# A minibinder for a Bacteroidota/Chlorobiota transcriptional regulator

The target was a transcriptional regulator from the Bacteroidota/Chlorobiota group, possibly a single domain of it.

Target sequence: MFSKACEYGIRACAYITIESMQNRKVKVVDVAKKVGTPEAFTAKILSALTKHNIVNSVKGPYGGFEIEEQRAKRIKIKDIVVAIDGHSILSACGLGFSSCDESNPCPLHFKYINVRNELCKMLDTTTLFEMAIDVKSKKSKLLEI

Starting binder: GPSFAAELKGLSKPEKAAVILRELAEVFGADDVREVYREETRGFSADEKRKLNAHLRRVYEILAEKERRRRQ

All structures and binding outcomes here are computed predictions, with no experimental measurement behind them.

## Helix 1 and the target's Tyr8

Round 1 tried F4L, which was predicted to be detrimental to binding. In the starting design, Phe4 of the binder's first helix lay against the target's Lys4, Tyr8, Thr37, Pro38 and Phe41, and its backbone made a hydrogen bond to Tyr8. With leucine there, the binder could not be placed reliably on the target. Leucine is hydrophobic but smaller and not flat, so it may have matched the aromatic and proline rings less well. The starting design remained the incumbent, the best design so far.

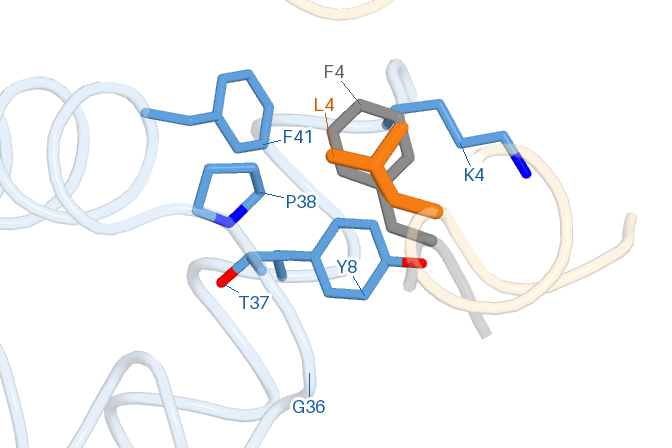
F4L is shown with the old side chain in gray, the new one in orange and the target's Lys4, Tyr8, Gly36, Thr37, Pro38 and Phe41 in blue. The close-ups each come from a single predicted structure, whose polar contacts are dashed; the discussion ignores those that don't recur across predictions.

In round 2, the binder bearing F4A underperformed the incumbent in predicted binding. Alanine left only a methyl group where the ring had met Tyr8, Phe41 and their neighbors on the target, and the binding geometry was again uncertain. Losing that much nonpolar surface was a likely cause, and Phe4 stayed.

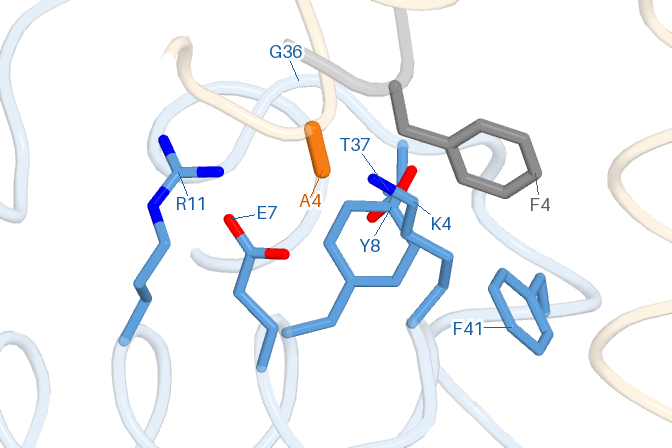
F4A is shown with the target's Lys4, Glu7, Tyr8, Arg11, Gly36, Thr37 and Phe41.

## Around the target's Pro38 and Ala40

Round 3 made the swap K16R, and predicted binding moved upward. Lys16, in the binder's second helix, had no lasting contact with the target, whereas arginine just grazed the target's Pro38. Arginine keeps the positive charge and reaches a little farther, but so faint a contact did not really explain the gain. This variant became the incumbent.

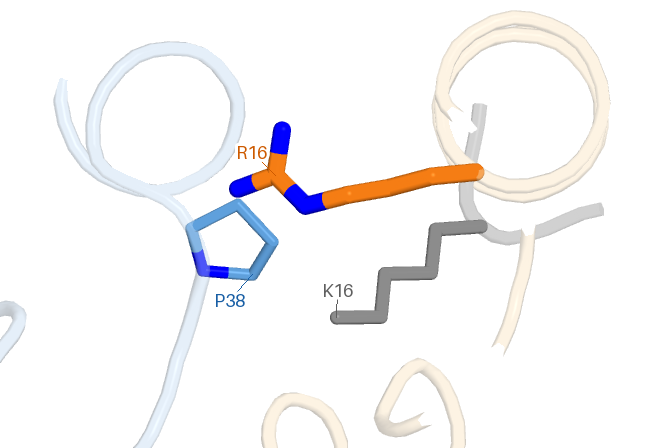
K16R is shown with the target's Pro38.

Round 4 tested F4G, whose predicted effect on binding was strongly unfavorable. In the new incumbent, the binder's Phe4 had its earlier contacts and also a main-chain hydrogen bond to the backbone of the target's Gly36. The glycine variant found no dependable position. Glycine offers no side chain for packing and tends to loosen a helix, and either could have mattered. The swap was dropped.

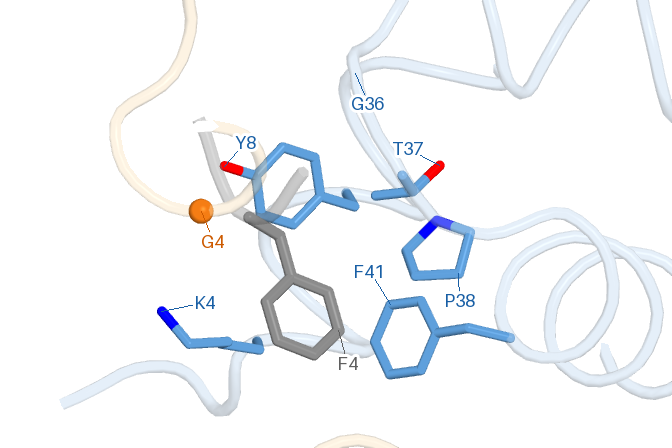
F4G, laid onto the earlier design's pose, is shown with the target's Lys4, Tyr8, Gly36, Thr37, Pro38 and Phe41.

For binding to the target, the swap in round 5, E40P, was computed to be highly detrimental. Glu40, in the binder's third helix, had rested against the target's Ala40, and the proline variant gave no trustworthy complex. Proline lacks the backbone NH that helical hydrogen bonding needs, so the loss may have reflected a distorted helix more than a need for glutamate. Glu40 was retained.

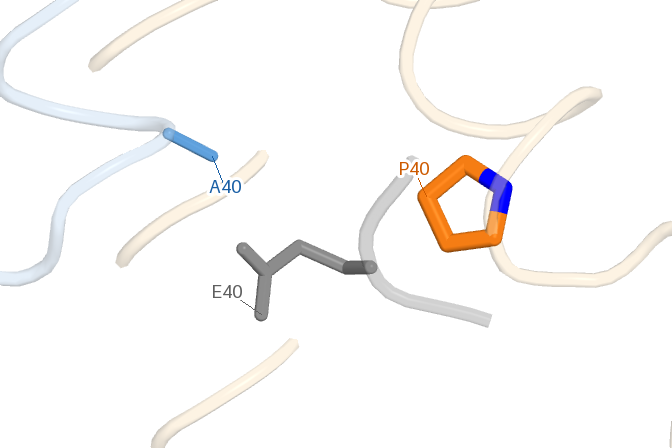
E40P, laid onto the earlier design's pose, is shown with the target's Ala40.

## The side facing the target's Lys4

In round 6, the binder carrying E23R was predicted to bind less well than the incumbent. Glu23, in helix 2, had lain against the target's Lys4, while arginine leaned on the target's Phe41 instead. The binder's Phe28 gained contact with the target's Ile45, but the binder's amino-terminal end loosened: Ser3 left Gly36, and Phe4 lost both its contact with Lys4 and its hydrogen bond to Gly36. Placing a positive charge beside a lysine plausibly prompted this shift. The incumbent stood.

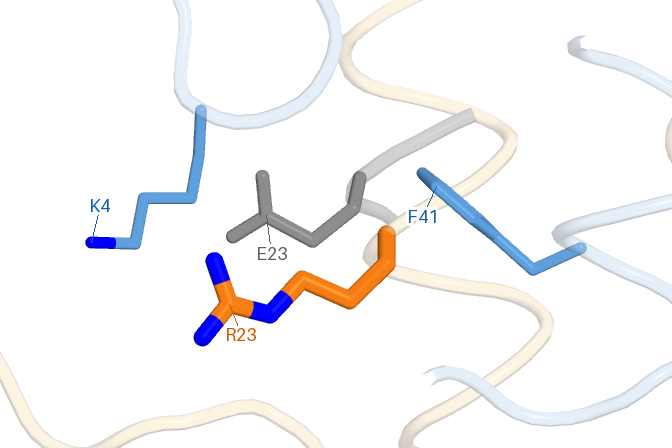
E23R is shown with the target's Lys4 and Phe41.

Round 7 introduced F4M, and predicted binding went sharply downward. The binder's Phe4 had spanned the target's Lys4, Tyr8, Thr37, Pro38 and Phe41, but with methionine no clear arrangement of the two proteins emerged. A flexible thioether chain was probably a poor substitute for a rigid ring, and it was not kept.

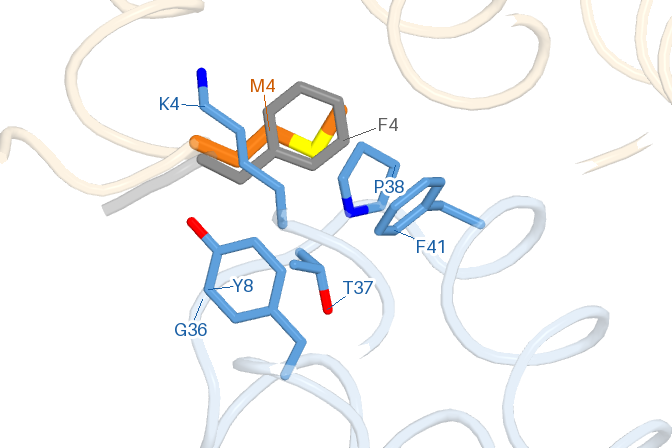
F4M is shown with the target's Lys4, Tyr8, Gly36, Thr37, Pro38 and Phe41.

The effect of F4Y in round 8 was modelled as very unfavorable for binding. Tyrosine preserved the ring that had met the target's Tyr8 and Phe41 and added only a hydroxyl, yet the binder's placement became unreliable. The site may have had neither room nor a hydrogen-bonding partner for that group. Aromatic character alone did not seem sufficient, and phenylalanine remained.

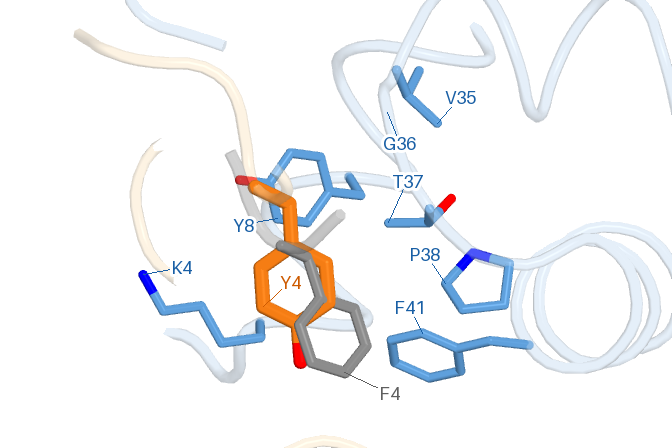
F4Y is shown with the target's Lys4, Tyr8, Val35, Gly36, Thr37, Pro38 and Phe41.

In round 9, E7S was predicted to be severely detrimental to binding. The binder's Glu7, about a helical turn beyond Phe4, had formed a salt bridge with the target's Lys4. Serine is short and uncharged and could not replace that pairing, and the variant had no well-defined position on the target. This suggested that the salt bridge helped hold helix 1 in place. Glu7 was kept.

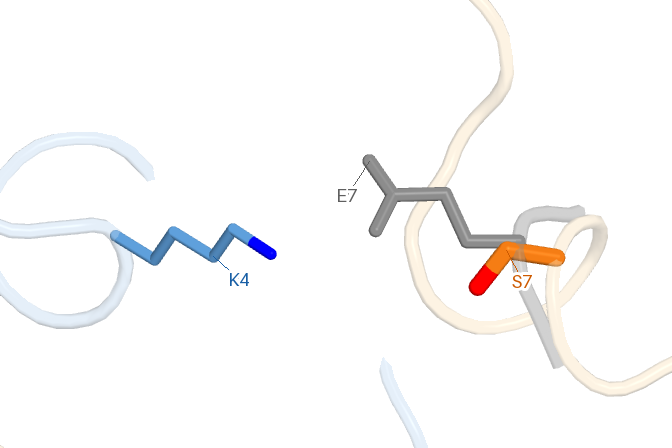
E7S is shown with the target's Lys4.

Round 10 returned to F4L, now alongside Arg16, and this binder fell far short of the incumbent in predicted binding. Phe4's packing and its backbone hydrogen bonds to the target's Tyr8 and Gly36 again gave way to an uncertain complex. Arg16 apparently could not compensate for the missing ring, so the incumbent was unchanged.

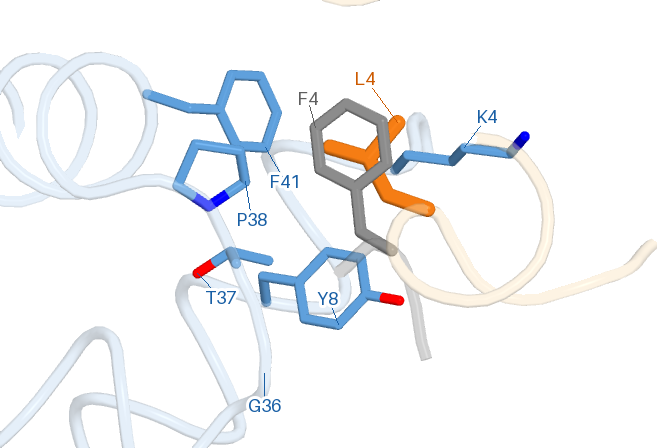
F4L is shown with the target's Lys4, Tyr8, Gly36, Thr37, Pro38 and Phe41.

## Along the target's Phe41 and Gly36

Round 11 tried L24I, and the predicted direction for binding was upward. Leu24, in the binder's second helix, had pressed against the target's Phe41 and Lys44, and isoleucine kept the same partners. The neighboring Glu23 of the binder now reached Phe41 as well. Isoleucine has the same size as leucine but branches closer to the backbone, which may have let the helix sit more snugly over the target's ring. The design with Arg16 and Ile24 became the incumbent.

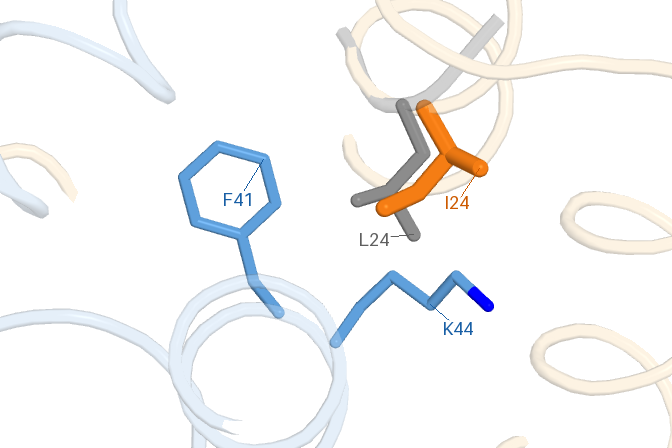
L24I is shown with the target's Phe41 and Lys44.

In round 12, S3D had an unfavorable effect on predicted binding. Ser3, in the loop just before the binder's first helix, touched the target's Gly36, and aspartate did too. The losses came elsewhere: the binder's Phe4 and Glu23 both parted from the target's Lys4, and its Val27 from the target's Ile84. A larger, charged group may have tilted the binder, although the local contact did not show why. Ser3 stayed.

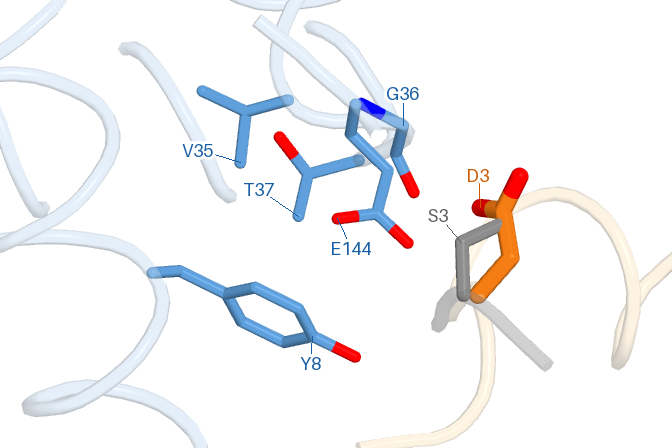
S3D is shown with the target's Tyr8, Val35, Gly36, Thr37 and Glu144.

Round 13 retested F4M, this time with Ile24 present, and it was predicted to be very harmful to binding. Methionine kept contact with the target's Tyr8, Thr37, Pro38 and Phe41, along with the backbone hydrogen bond to Tyr8, but lost Lys4 and the bond to Gly36. The binder's Glu23 gained a salt bridge to Lys4, while its Val27 and Phe28 pulled away from the target's Ile84 and Ala48, respectively. Occupying the site was seemingly not enough to seat the whole binder as phenylalanine did, and the swap was discarded.

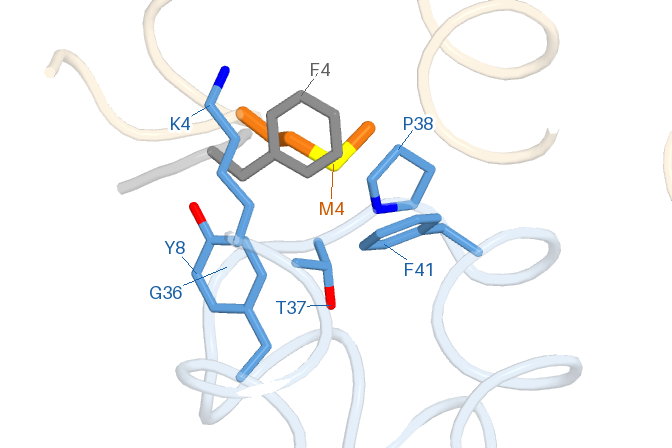
F4M is shown with the target's Lys4, Tyr8, Gly36, Thr37, Pro38 and Phe41.

In round 14, the binder bearing F4W greatly underperformed the incumbent in modelled binding. Tryptophan still met the target's Tyr8, Thr37, Pro38 and Phe41, but it lost Lys4 and the backbone hydrogen bonds to Tyr8 and Gly36. The binder's Ser3 and Ala5 also left Gly36, and Ala5's main-chain hydrogen bond went with them. The bulky indole probably pushed the binder's backbone away from the target's loop. Phe4 was retained.

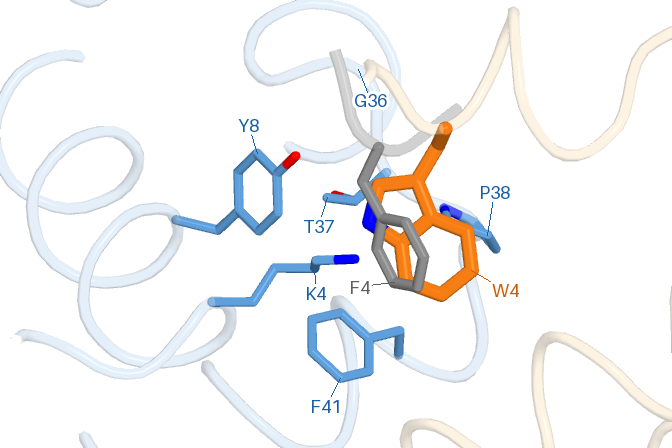
F4W is shown with the target's Lys4, Tyr8, Gly36, Thr37, Pro38 and Phe41.

## Helices 1 and 2 against the target's loop and Lys4

Round 15 made the swap L8Q, and computed binding moved steeply downward. Leu8, in the binder's first helix, had covered the target's Pro38, and with glutamine the complex could not be modelled with confidence. A proline ring offers a polar amide little to hydrogen-bond with, so this spot likely preferred a nonpolar partner. Leu8 stayed.

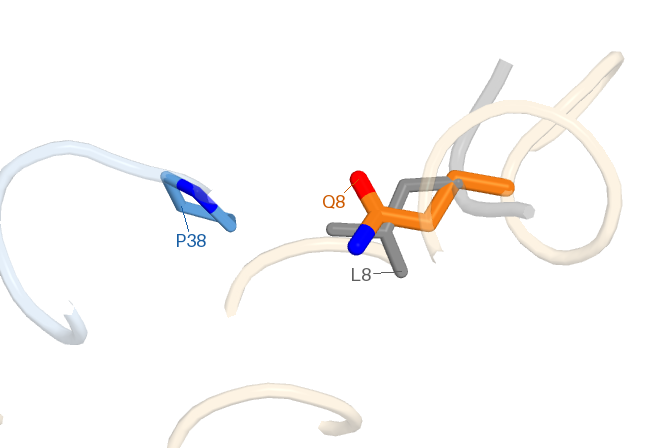
L8Q, laid onto the earlier design's pose, is shown with the target's Pro38.

The predicted effect of E23D in round 16 was markedly unfavorable for binding. The binder's Glu23 by then touched both Lys4 and Phe41 of the target, while the aspartate variant had no reliable placement. Aspartate keeps the charge but is one methylene shorter, which suggested that reach mattered here. The swap was not adopted.

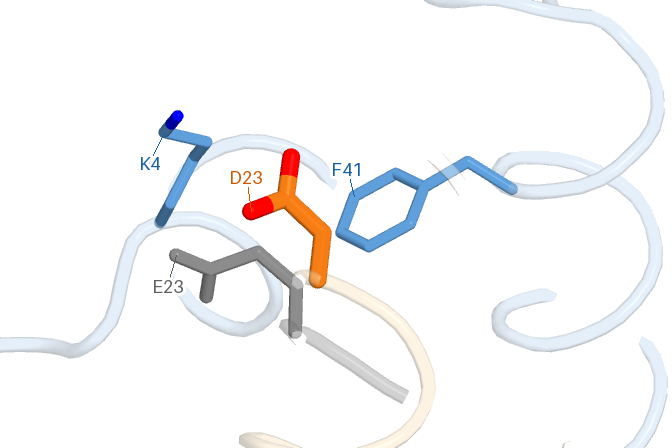
E23D is shown with the target's Lys4 and Phe41.

In round 17, E23M was also expected to be highly detrimental to binding. Methionine offered length without charge where the binder's Glu23 had met the target's Lys4 and Phe41, and no convincing complex resulted. Taken with arginine and aspartate, this implied that the position wanted both a negative charge and glutamate's length. The incumbent held.

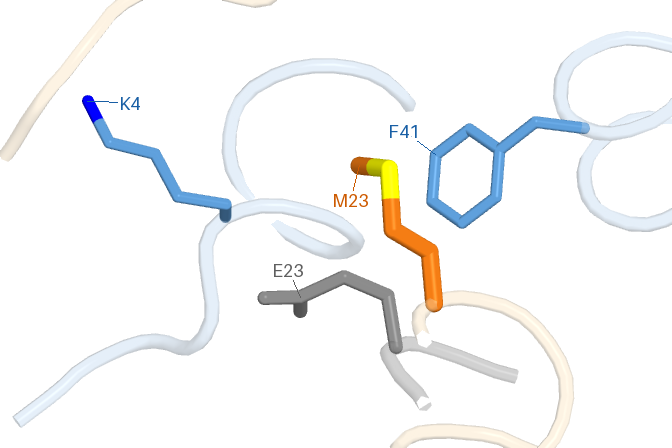
E23M is shown with the target's Lys4 and Phe41.

In round 18, the binder bearing A5E outperformed the incumbent in predicted binding. Ala5, in the binder's first helix, had touched the target's Gly36 and shared a main-chain hydrogen bond with it. Glutamate preserved both and extended the contact to Thr37 and Pro38. No salt bridge appeared, so the gain may have come from the longer side chain lying along the loop. A negative charge near a helix's amino terminus can also stabilize that helix. The swap was kept.

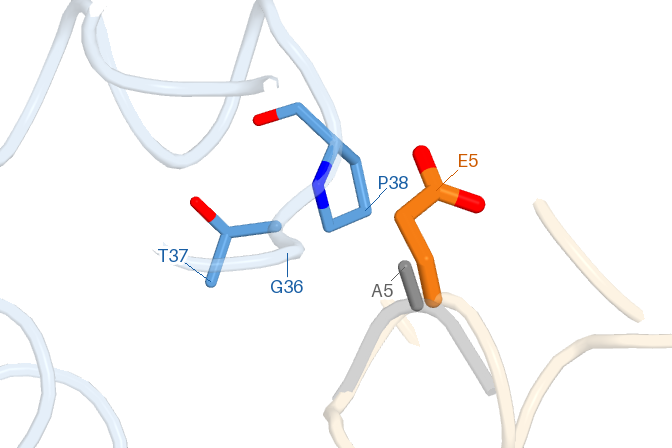
A5E is shown with the target's Gly36, Thr37 and Pro38.

## The interface as a whole

The best design overall carried A5E/K16R/L24I. It was predicted to bind far better than the starting design, and its interface was modelled with confidence.

Final binder: GPSFEAELKGLSKPERAAVILREIAEVFGADDVREVYREETRGFSADEKRKLNAHLRRVYEILAEKERRRRQ

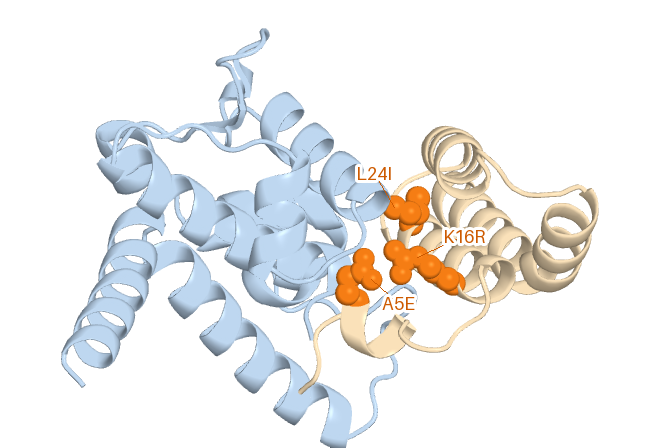
The whole final complex is shown with the target in pale blue, the binder in pale orange and the side chains that differ from the start as orange spheres.

The predictions favored, above all, phenylalanine at binder position 4, set among the target's Lys4, Tyr8, Thr37, Pro38 and Phe41, with the binder's backbone close enough to hydrogen-bond to Tyr8 and Gly36. Along the target's Gly36 to Pro38 loop, they favored the binder's small Ser3, longer Glu5 and nonpolar Leu8. Facing the target's Lys4, they favored glutamates at binder positions 7 and 23. Isoleucine was preferred to leucine at position 24, over the target's Phe41 and Lys44. Arginine was preferred at position 16, although it made no steady contact in the final model.

Other binder contacts were present but untested: Ile20 on the target's Pro38, Val27 on its Ala5 and Ile84, and Phe28 and Val36 on its Lys44, which also formed salt bridges with the binder's Asp32 and Glu35.

The predictions argued against smaller, more flexible, more polar or bulkier replacements for the binder's Phe4, against aspartate at position 3 or a polar side chain at position 8, and against proline at position 40 in helix 3. Beside the target's Lys4, they disfavored shortening an acidic side chain, removing its charge or reversing it.